# Tuning an antibody Fv against ribosomal protein uL24

The surface this Fv covers is a patch of strands and adjoining loops, where lysines and arginines lie among small hydrophobic patches. It belongs to uL24, a protein of the bacterial large ribosomal subunit.

Target sequence: MSNMKLKKGDIVMVIAGKEKGKTAKIVRVLRDENRVLLDGLNLVKRHRRADRQGKKGQIVDLPQPLHASNVMIVDPKSGKPSRIKITRGKDGARERVAVKSGEKIK

Starting Fv: VH: QVQLVQSGAEVKKPGSSVKVSCKASGYTFTDYYMNWVRQAPGQGLEWMGRVDAKNGETDYAEKFKKRVTITADKSTSTAYMELSSLRSEDTAVYYCARESYYNLGLDYWGQGTLVTVSS VL: EIVLTQSPDFQSVTPKEKVTITCSANSAVFSVYWYQQKPDQSPKLWVHGTNRLASGVPSRFSGSGSGTDFTLTINSLEAEDAATYYCHHNGSDDATFGGGTKVEIK

Predicted structure:
């Protein structure tokens, strides 16, 4: 929990495992598990149950969570993986910056 | 089955406020962000903001930031959008739309609520 | 602020012909989403993650692009495809829509 600096919408690179080197957008942060869901990566096929809204049962690709230690933020300036540093803005709000470039992660 | 059911059409005078509700059913309300999107007659879609149904955190479009308040009531699985200081340009259909847990697309939409602002 | 510019605003196309809709961002975005809207209806998610079709979308649709330039293609237009199409950016603290492209059957 206290080490999670990632948030929904961040662009990250996978740094370990079979998806290593690929980039993706975080679609969900699972803070209690220190895990993230990535759009389009780490997919498994699942049977989605039919419902009465007209969505029939079908096979869909669903992302499986990855531990946060297996990803790093992509530095918006360099495009390379970077650590995140927390700073305080002029209004006292938390700001996240890429350590390598000092660029704000928005 | 996922449903988003919005409150009924409203006619408002300039300078007043409107609060549109969006009742969600068929899914775990707190797992999803709820977005609000409007569409003026004959015009395109315009994103207004969103709320995290779990913790109440919001993001607002800069255009609306000073006039919009978006909230979520976990106990009733209902999201709200309130727009103040109404002008005739605010005449539009207002939609709530659920943000997909798995891909962030707006995968289910309410039926829309027409808000008409006229003097 | 990200601005998405769609082109063309309108096209009238002979059945079975190819439709190409473009979405250009004023600065790079990681991915876009596409929505289909028919008159007097709510929009429907059509494509997510730039190139992944939503459930139930016919395979004649495809999405592509990266950086600032994205495309939705209908490779053989059917009558039921007459609609307005919107691109959408969903970022970590903002979102925006393109202005829309209306497609009609000639």
């Amino acid at each position: 929990m206290s080490n999670m600096k990632l948030k929904k919408g961040d662009i990250v690179m996978v740094i370990a495992g079979k998806e290593k080197g690929k980039t993706a957008k975080i679609v969900r942060v699972l803070r209690d598990e220190n895990r993230v869901l990535l759009d389009g990566l780490n997919l498994v096929k699942r049977h989605r149950r039919a419902d009465r809204q007209g969505k029939k049962g079908q096979i869909v690709d669903l992302p499986q969570p990855l531990h946060a230690s297996n990803v790093m933020i992509v530095d918006p300036k360099s495009g390379k993986p970077s650590r995140i540093k927390i700073t305080r803005g002029k209004d006292g709000a938390r700001e996240r910056v890429a350590v390598k470039s000092g660029e704000k992660i928005k | 089955q996922v449903q988003l059911v919005q409150s009924g059409a409203e006619v408002k005078k300039p300078g007043s406020s409107v609060k549109v509700s969006c009742k969600a059913s068929g899914y775990t309300f707190t797992d999803y962000y709820m977005n609000w999107v409007r569409q003026a007659p004959g015009q395109g879609l315009e994103w207004m903001g969103r709320v995290d149904a779990k913790n109440g955190e919001t993001d607002y479009a800069e255009k609306f930031k000073k006039r919009v308040t978006i909230t979520a009531d976990k106990s009733t699985s209902t999201a709200y959008m309130e727009l103040s200081s109404l002008r005739s340009e605010d005449t539009a259909v207002y939609y709530c739309a659920r943000e997909s847990y798995y891909n962030l697309g707006l995968d289910y939409w309410g039926q829309g609520t027409l808000v008409t602002v006229s003097s | 602020e990200i601005v998405l510019t769609q082109s063309p605003d309108f096209q009238s196309v002979t059945p079975k012909e190819k439709v190409t809709i473009t979405c250009s961002a004023n600065s790079a975005v990681f991915s876009v989403y596409w929505y289909q809207q028919k008159p007097d209806q709510s929009p429907k998610l059509w494509v997510h993650g730039t190139n992944r079709l939503a459930s139930g979308v016919p395979s004649r649709f495809s999405g592509s692009g990266s950086g600032t330039d994205f495309t939705l293609t209908i490779n053989s237009l059917e009558a039921e495809d007459a609609a307005t199409y919107y691109c959408h950016h969903n970022g970590s603290d903002d979102a925006t829509f393109g202005g829309g492209t209306k497609v009609e059957i000639k």

Every binding verdict here is computed from predicted structures, so neither structures nor outcomes are measured. Numbering is sequential along each chain. Binder residues carry VH or VL, and unprefixed residues are the target's. "The parent" is the best design so far.

## 1. VL F30Y

Carrying VL F30Y, the binder is predicted to fall far behind the parent. In CDR-L1, VL Phe30 lies against the target's Ile11, Thr23, Ala24 and Lys25, whereas the tyrosine variant cannot be placed reliably. The added hydroxyl may be hard to accommodate on this largely nonpolar patch. The parent stays.

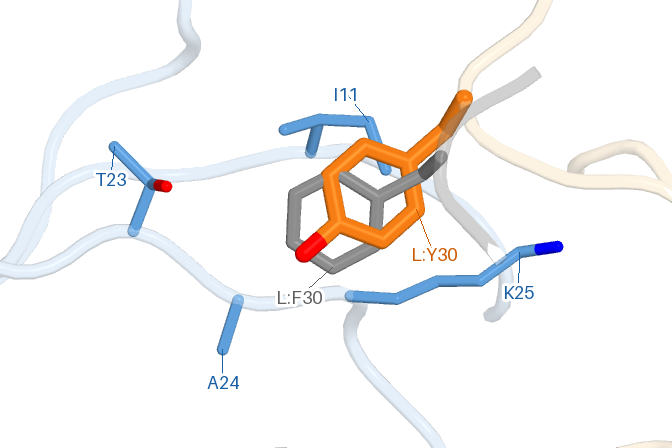
VL F30Y beside Ile11, Thr23, Ala24 and Lys25, with the old side chain gray, the new one orange and target residues blue. Only one of the repeated predictions is pictured each time, with dashes for its possible hydrogen bonds; only those that persist from model to model count as bonds in the text.

## 2. VH L104S/VL D93E

In this model, VH L104S/VL D93E appears to improve binding. VH Leu104 in CDR-H3 rests on Lys8, Lys25 and Val27; serine keeps the Val27 contact and hydrogen-bonds to its backbone. In CDR-L3, VL Asp93 only grazes Lys106, while the longer glutamate reaches Lys7 for a salt bridge.

Elsewhere, VH Asp52 pairs with Arg28 and VL Tyr33 hydrogen-bonds to Lys25. Neither change can take sole credit, and both enter the parent.

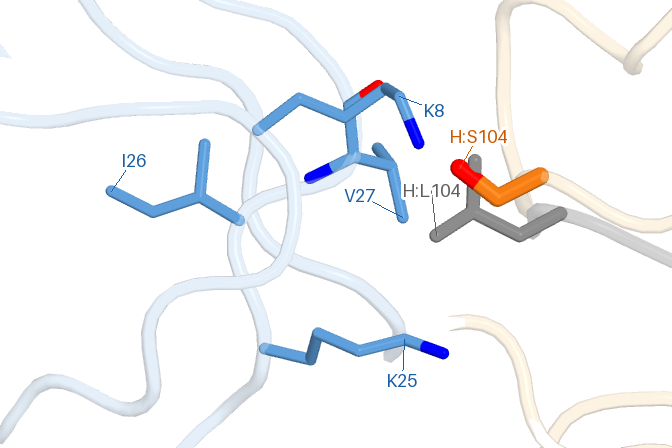
VH L104S with Lys8, Lys25, Ile26 and Val27.

## 3. VH Y33Q

The VH Y33Q variant is predicted to bind worse. VH Tyr33 in CDR-H1 contacts both Lys8 and Arg28. Glutamine stays against Lys8 and hydrogen-bonds to it, but leaves Arg28, which also loses its salt bridge to VH Asp52. The new bond apparently cannot replace a ring that spans both basic side chains, so tyrosine stays.

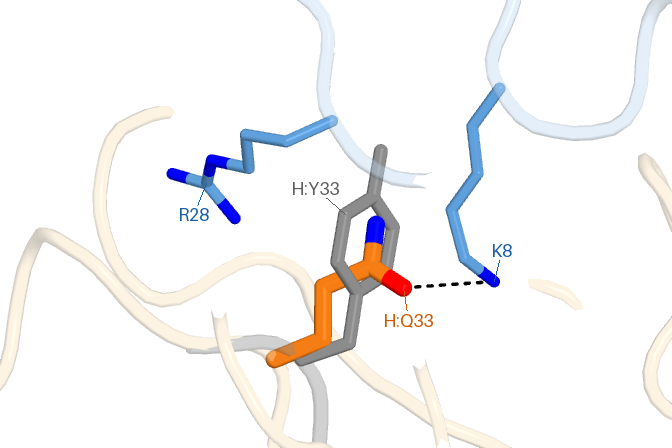
VH Y33Q with Lys8 and Arg28.

## 4. VH E99A/VL G91W

The sequence containing VH E99A/VL G91W is expected to bind much more loosely. In the parent, VH Glu99 of CDR-H3 forms a salt bridge with Lys8, and VL Gly91 of CDR-L3 skims Lys8 and Gly9. The variant has no trustworthy pose. Lost charge pairing, added bulk or both could be responsible, and neither change is kept.

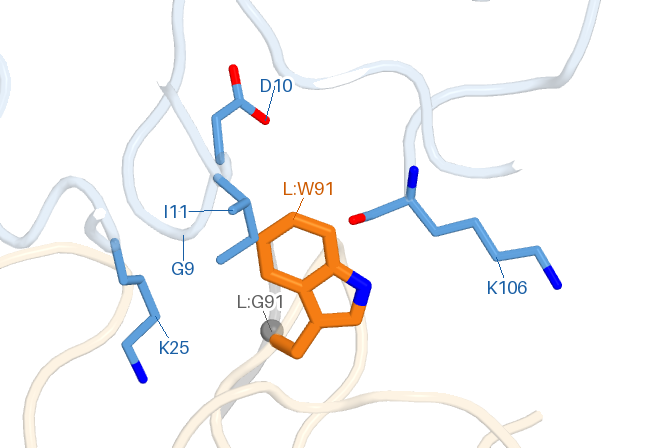
VL G91W laid onto the parent's pose, near Gly9, Asp10, Ile11, Lys25 and Lys106.

## 5. VL G91S

With VL G91S alone, the binder underperforms the parent in predicted binding. Serine brushes Lys8 and Gly9 just as glycine does, so the contacts don't explain the drop. Perhaps the loop needs a backbone shape that glycine adopts most easily. Glycine remains.

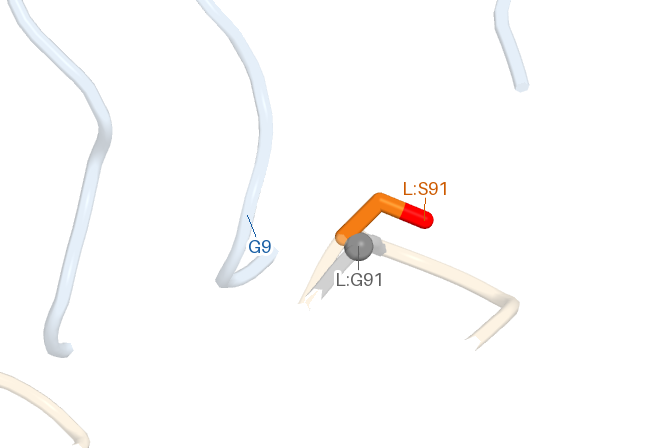
VL G91S next to Gly9.

## 6. VH N55Y

As modelled, VH N55Y leaves the Fv better at binding the target. VH Asn55 in CDR-H2 hardly reaches the helical residue Arg31, but tyrosine settles against it, and neighboring VH Lys54 gains a salt bridge with Asp32. An aromatic ring offers arginine a broad face to lie on, which plausibly helps. This becomes the parent.

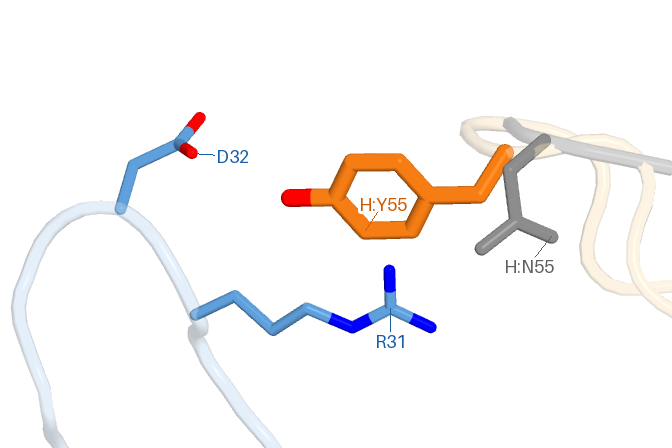
VH N55Y with Arg31 and Asp32.

## 7. VH D31Y/VL F30M

The VH D31Y/VL F30M variant binds worse in the prediction. VH Asp31 in CDR-H1 makes a backbone hydrogen bond to Arg28, which fades to a glancing contact with tyrosine. VL Met30 keeps Ile11 and Ala24 but trades Lys25 for Thr23. Losing an acid near arginine could cost something, as could replacing a rigid ring with a flexible chain. Both changes are dropped.

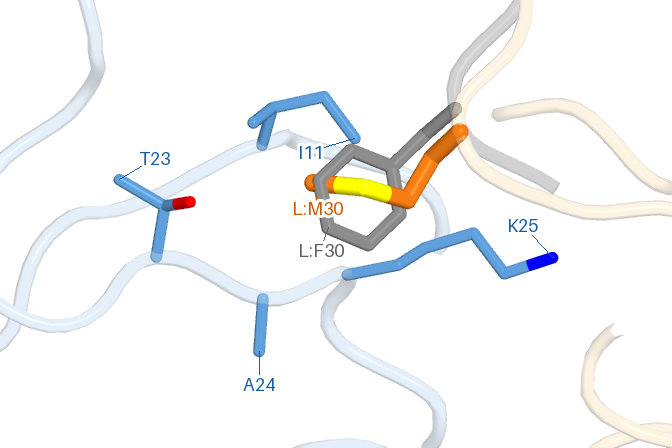
VL F30M with Ile11, Thr23, Ala24 and Lys25.

## 8. VL R52K/G91D

The sequence containing VL R52K/G91D is computed to bind more loosely. VL Arg52 in CDR-L2 forms a salt bridge with Asp39, while lysine, despite its matching charge, finds no lasting partner. VL Asp91 remains at the fringe of Lys8 and Gly9.

VH Tyr55 gains contacts from Leu30 to Asp32, but CDR-H3 loses packing on Lys8, Val27 and Arg28. Either change could be at fault, and the parent stands.

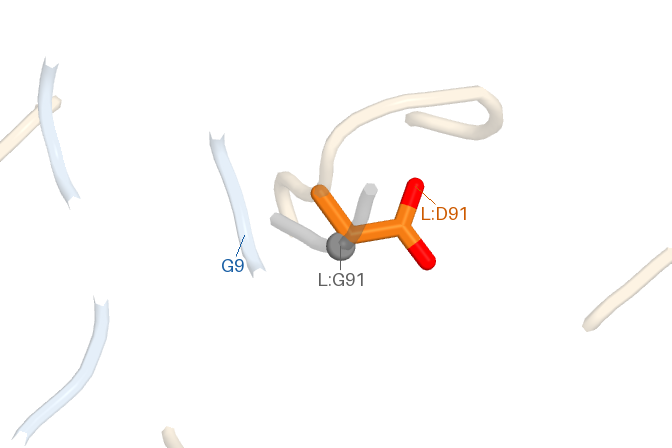
VL G91D next to Gly9.

## 9. VH S104L/VL D94E

Carrying VH S104L/VL D94E, the binder roughly matches the parent in predicted binding. The restored leucine exchanges the Val27 backbone hydrogen bond for packing across Lys8, Lys25 and Val27. Neither acid at VL position 94 holds a target contact.

VL Ser92 gains hydrogen bonds to Asp10 and Arg96, and VL Glu93 pairs with Arg96, while VH Asp52 and VH Lys54 lose their salt bridges. These shifts may cancel, and serine looks dispensable at VH position 104. The parent is unchanged.

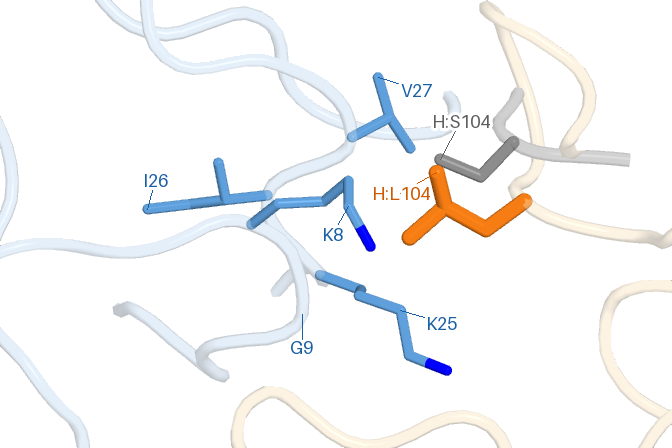
VH S104L with Lys8, Gly9, Lys25, Ile26 and Val27.

## 10. VH Y101A/VL Y33K

In this model, VH Y101A/VL Y33K appears to weaken binding. VH Tyr101 in CDR-H3 covers Arg28 and Leu37, whereas alanine merely grazes Val27. In CDR-L1, the hydrogen bond from VL Tyr33 to Lys25 gives way to a positive charge beside that lysine. Lost packing and repulsion are both plausible causes, and neither change carries forward.

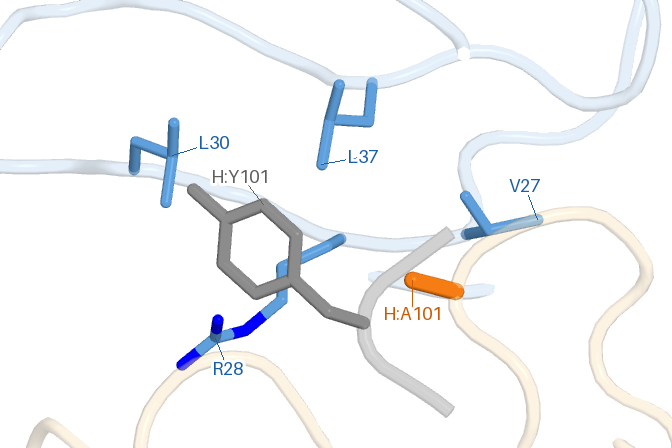
VH Y101A with Val27, Arg28, Leu30 and Leu37.

## 11. VH N103T/S104T

The VH N103T/S104T variant is predicted to bind about as well as the parent. VH position 103 stays peripheral, near Val27. VH Thr104 gives up the Val27 backbone bond, but lies against Lys8 and Val27 and hydrogen-bonds to Lys25. VH Tyr102 and VL Ser92 gain contacts as Arg28 loses its bonds to VH Thr30 and VH Asp52. It looks like an even trade, and the parent stays.

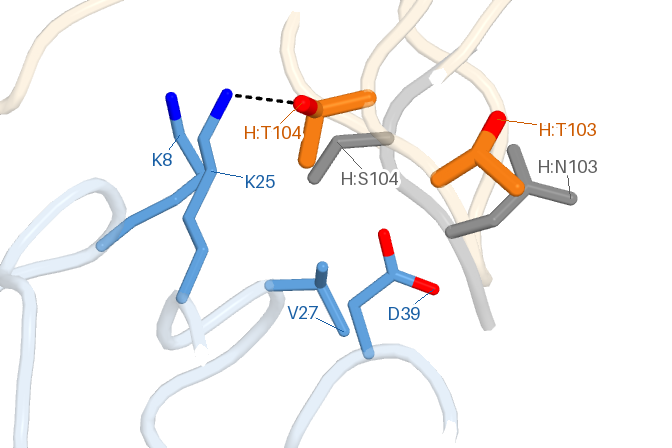
VH N103T/S104T with Lys8, Lys25, Val27 and Asp39.

## 12. VH Y101F/N103T

The sequence containing VH Y101F/N103T is expected to bind less tightly. Phenylalanine still covers Arg28 and Leu37, and threonine skims Val27 and Asp39 as asparagine does, so the local contacts explain little. Elsewhere, VH Tyr55 gains contacts, but VH Lys54 loses Asp32 and VH Ser104 loses its Val27 packing.

Since VH N103T also appears in the neutral round 11, suspicion falls on the missing hydroxyl, though nothing isolates it. The pair is discarded.

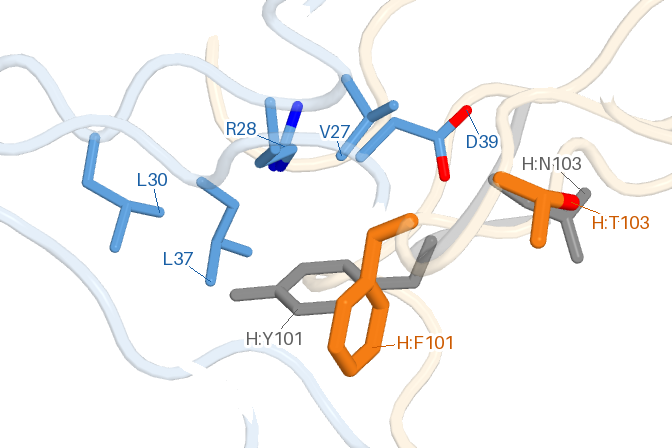
VH Y101F/N103T with Val27, Arg28, Leu30, Leu37 and Asp39.

## 13. VH Y102K/VL G91D

With VH Y102K/VL G91D, the binder is predicted to underperform the parent. VH Tyr102 in CDR-H3 sits on Leu62 and Pro63, and lysine retains only Pro63. VL Asp91 again adds no firm contact. A charged chain probably suits this nonpolar patch less well than a ring, but replacing VL Gly91 could also explain the loss. Neither is retained.

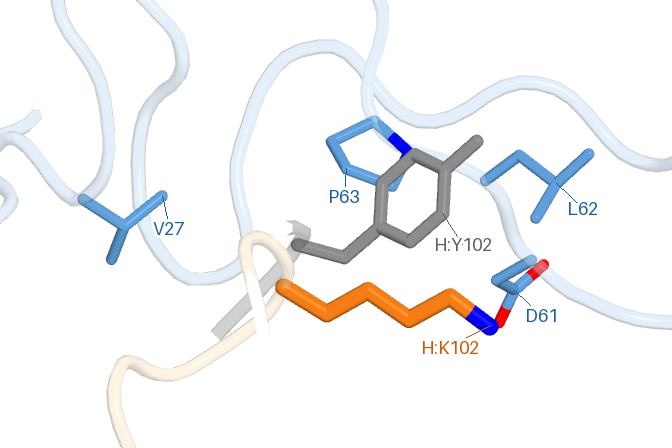
VH Y102K with Val27, Asp61, Leu62 and Pro63.

## 14. VH Y55D/VL Y33F

As modelled, VH Y55D/VL Y33F leaves the Fv far worse at binding. Aspartate loses tyrosine's hold on Arg31, despite its complementary charge. The salt bridges from VH Lys54 to Asp32 and VH Glu57 to Arg31 also go, and VH Lys54 ends up near the like-charged Arg28.

Lacking a hydroxyl, VL Phe33 cannot hydrogen-bond to Lys25. Disrupting separate regions at once may explain the size of the drop. Both tyrosines stay.

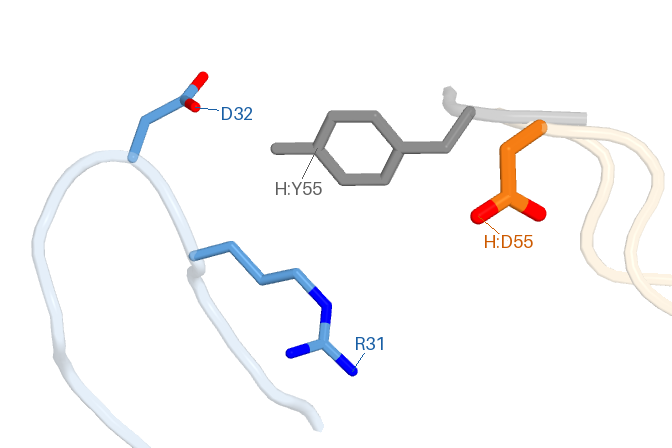
VH Y55D with Arg31 and Asp32.

## 15. VL S92T

The VL S92T variant binds about as well as the parent in the prediction. VL Ser92 in CDR-L3 rests on Gly9; threonine instead meets Lys7 and Lys106 and hydrogen-bonds to the Lys8 backbone. These new contacts bring no evident benefit, so the parent keeps serine.

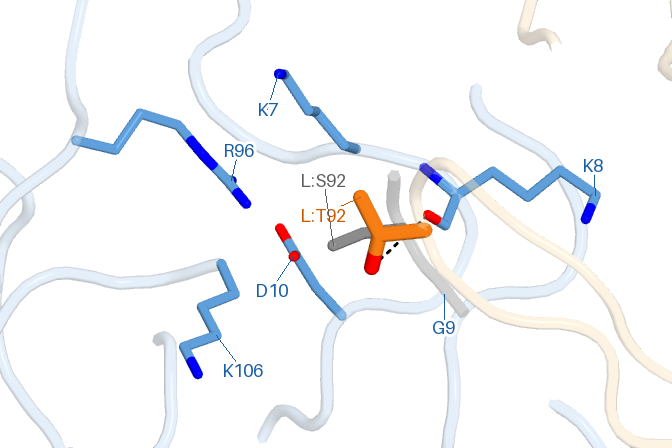
VL S92T with Lys7, Lys8, Gly9 and Lys106.

## 16. VL N90Q/S92P

The sequence containing VL N90Q/S92P is predicted to bind more tightly. VL Asn90 makes a backbone hydrogen bond to Lys25, while glutamine bonds to Lys8. Proline keeps serine's Gly9 contact and adds Lys106, although VH Tyr33, VH Glu99 and VL Phe30 each lose some packing. Glutamine's reach or proline's stiffening of CDR-L3 could account for the gain, and both changes are kept.

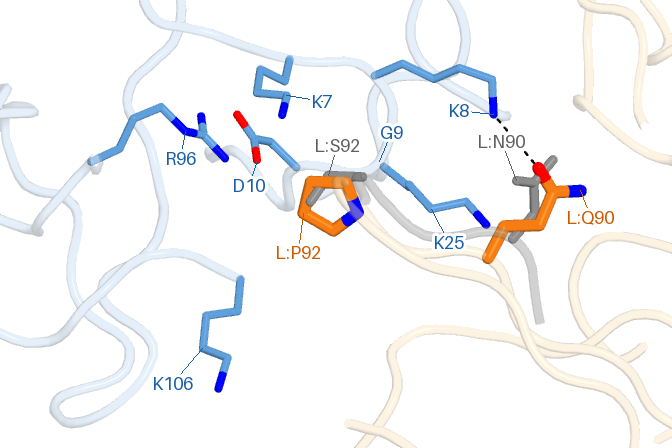
VL N90Q/S92P with Lys8, Gly9, Lys25 and Lys106.

## What this target wants

The best design comes from round 16 and combines VH N55Y/L104S with VL N90Q/S92P/D93E. It is predicted to bind far better than the starting Fv, with moderate confidence in the modelled interface.

Final Fv: VH: QVQLVQSGAEVKKPGSSVKVSCKASGYTFTDYYMNWVRQAPGQGLEWMGRVDAKYGETDYAEKFKKRVTITADKSTSTAYMELSSLRSEDTAVYYCARESYYNSGLDYWGQGTLVTVSS VL: EIVLTQSPDFQSVTPKEKVTITCSANSAVFSVYWYQQKPDQSPKLWVHGTNRLASGVPSRFSGSGSGTDFTLTINSLEAEDAATYYCHHQGPEDATFGGGTKVEIK

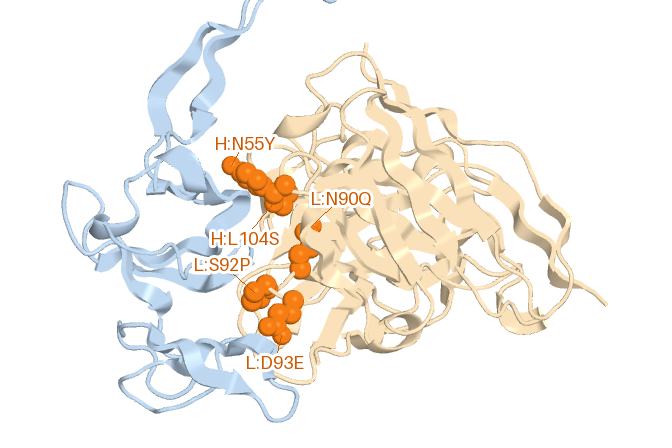
The final complex, with the target pale blue, the binder pale orange and side chains that differ from the start as orange spheres.

The predictions favor aromatic rings on nonpolar patches and along basic side chains: VL Phe30 on Ile11 and Ala24, VH Tyr33 on Lys8, VH Tyr55 on Arg31, VH Tyr101 on Arg28 and Leu37, and VH Tyr102 on Leu62 and Pro63. Single changes support the first three, while the others rest on paired changes.

Around those rings, the favored design matches charges: VH Glu99 with Lys8, VH Asp52 with Arg28, VH Glu57 with Arg31, and VH Lys54 with Asp32. VL Tyr33 offers Lys25 a hydroxyl, and CDR-L3 does best with VL Gln90, VL Gly91 and VL Pro92 together. VH position 104 seems more forgiving, accepting serine, threonine or leucine in the combinations tried.

The predictions argue against replacing VL Gly91, adding a hydroxyl to VL Phe30, putting a positive charge beside Lys25, or exchanging the contacting rings for small or charged side chains.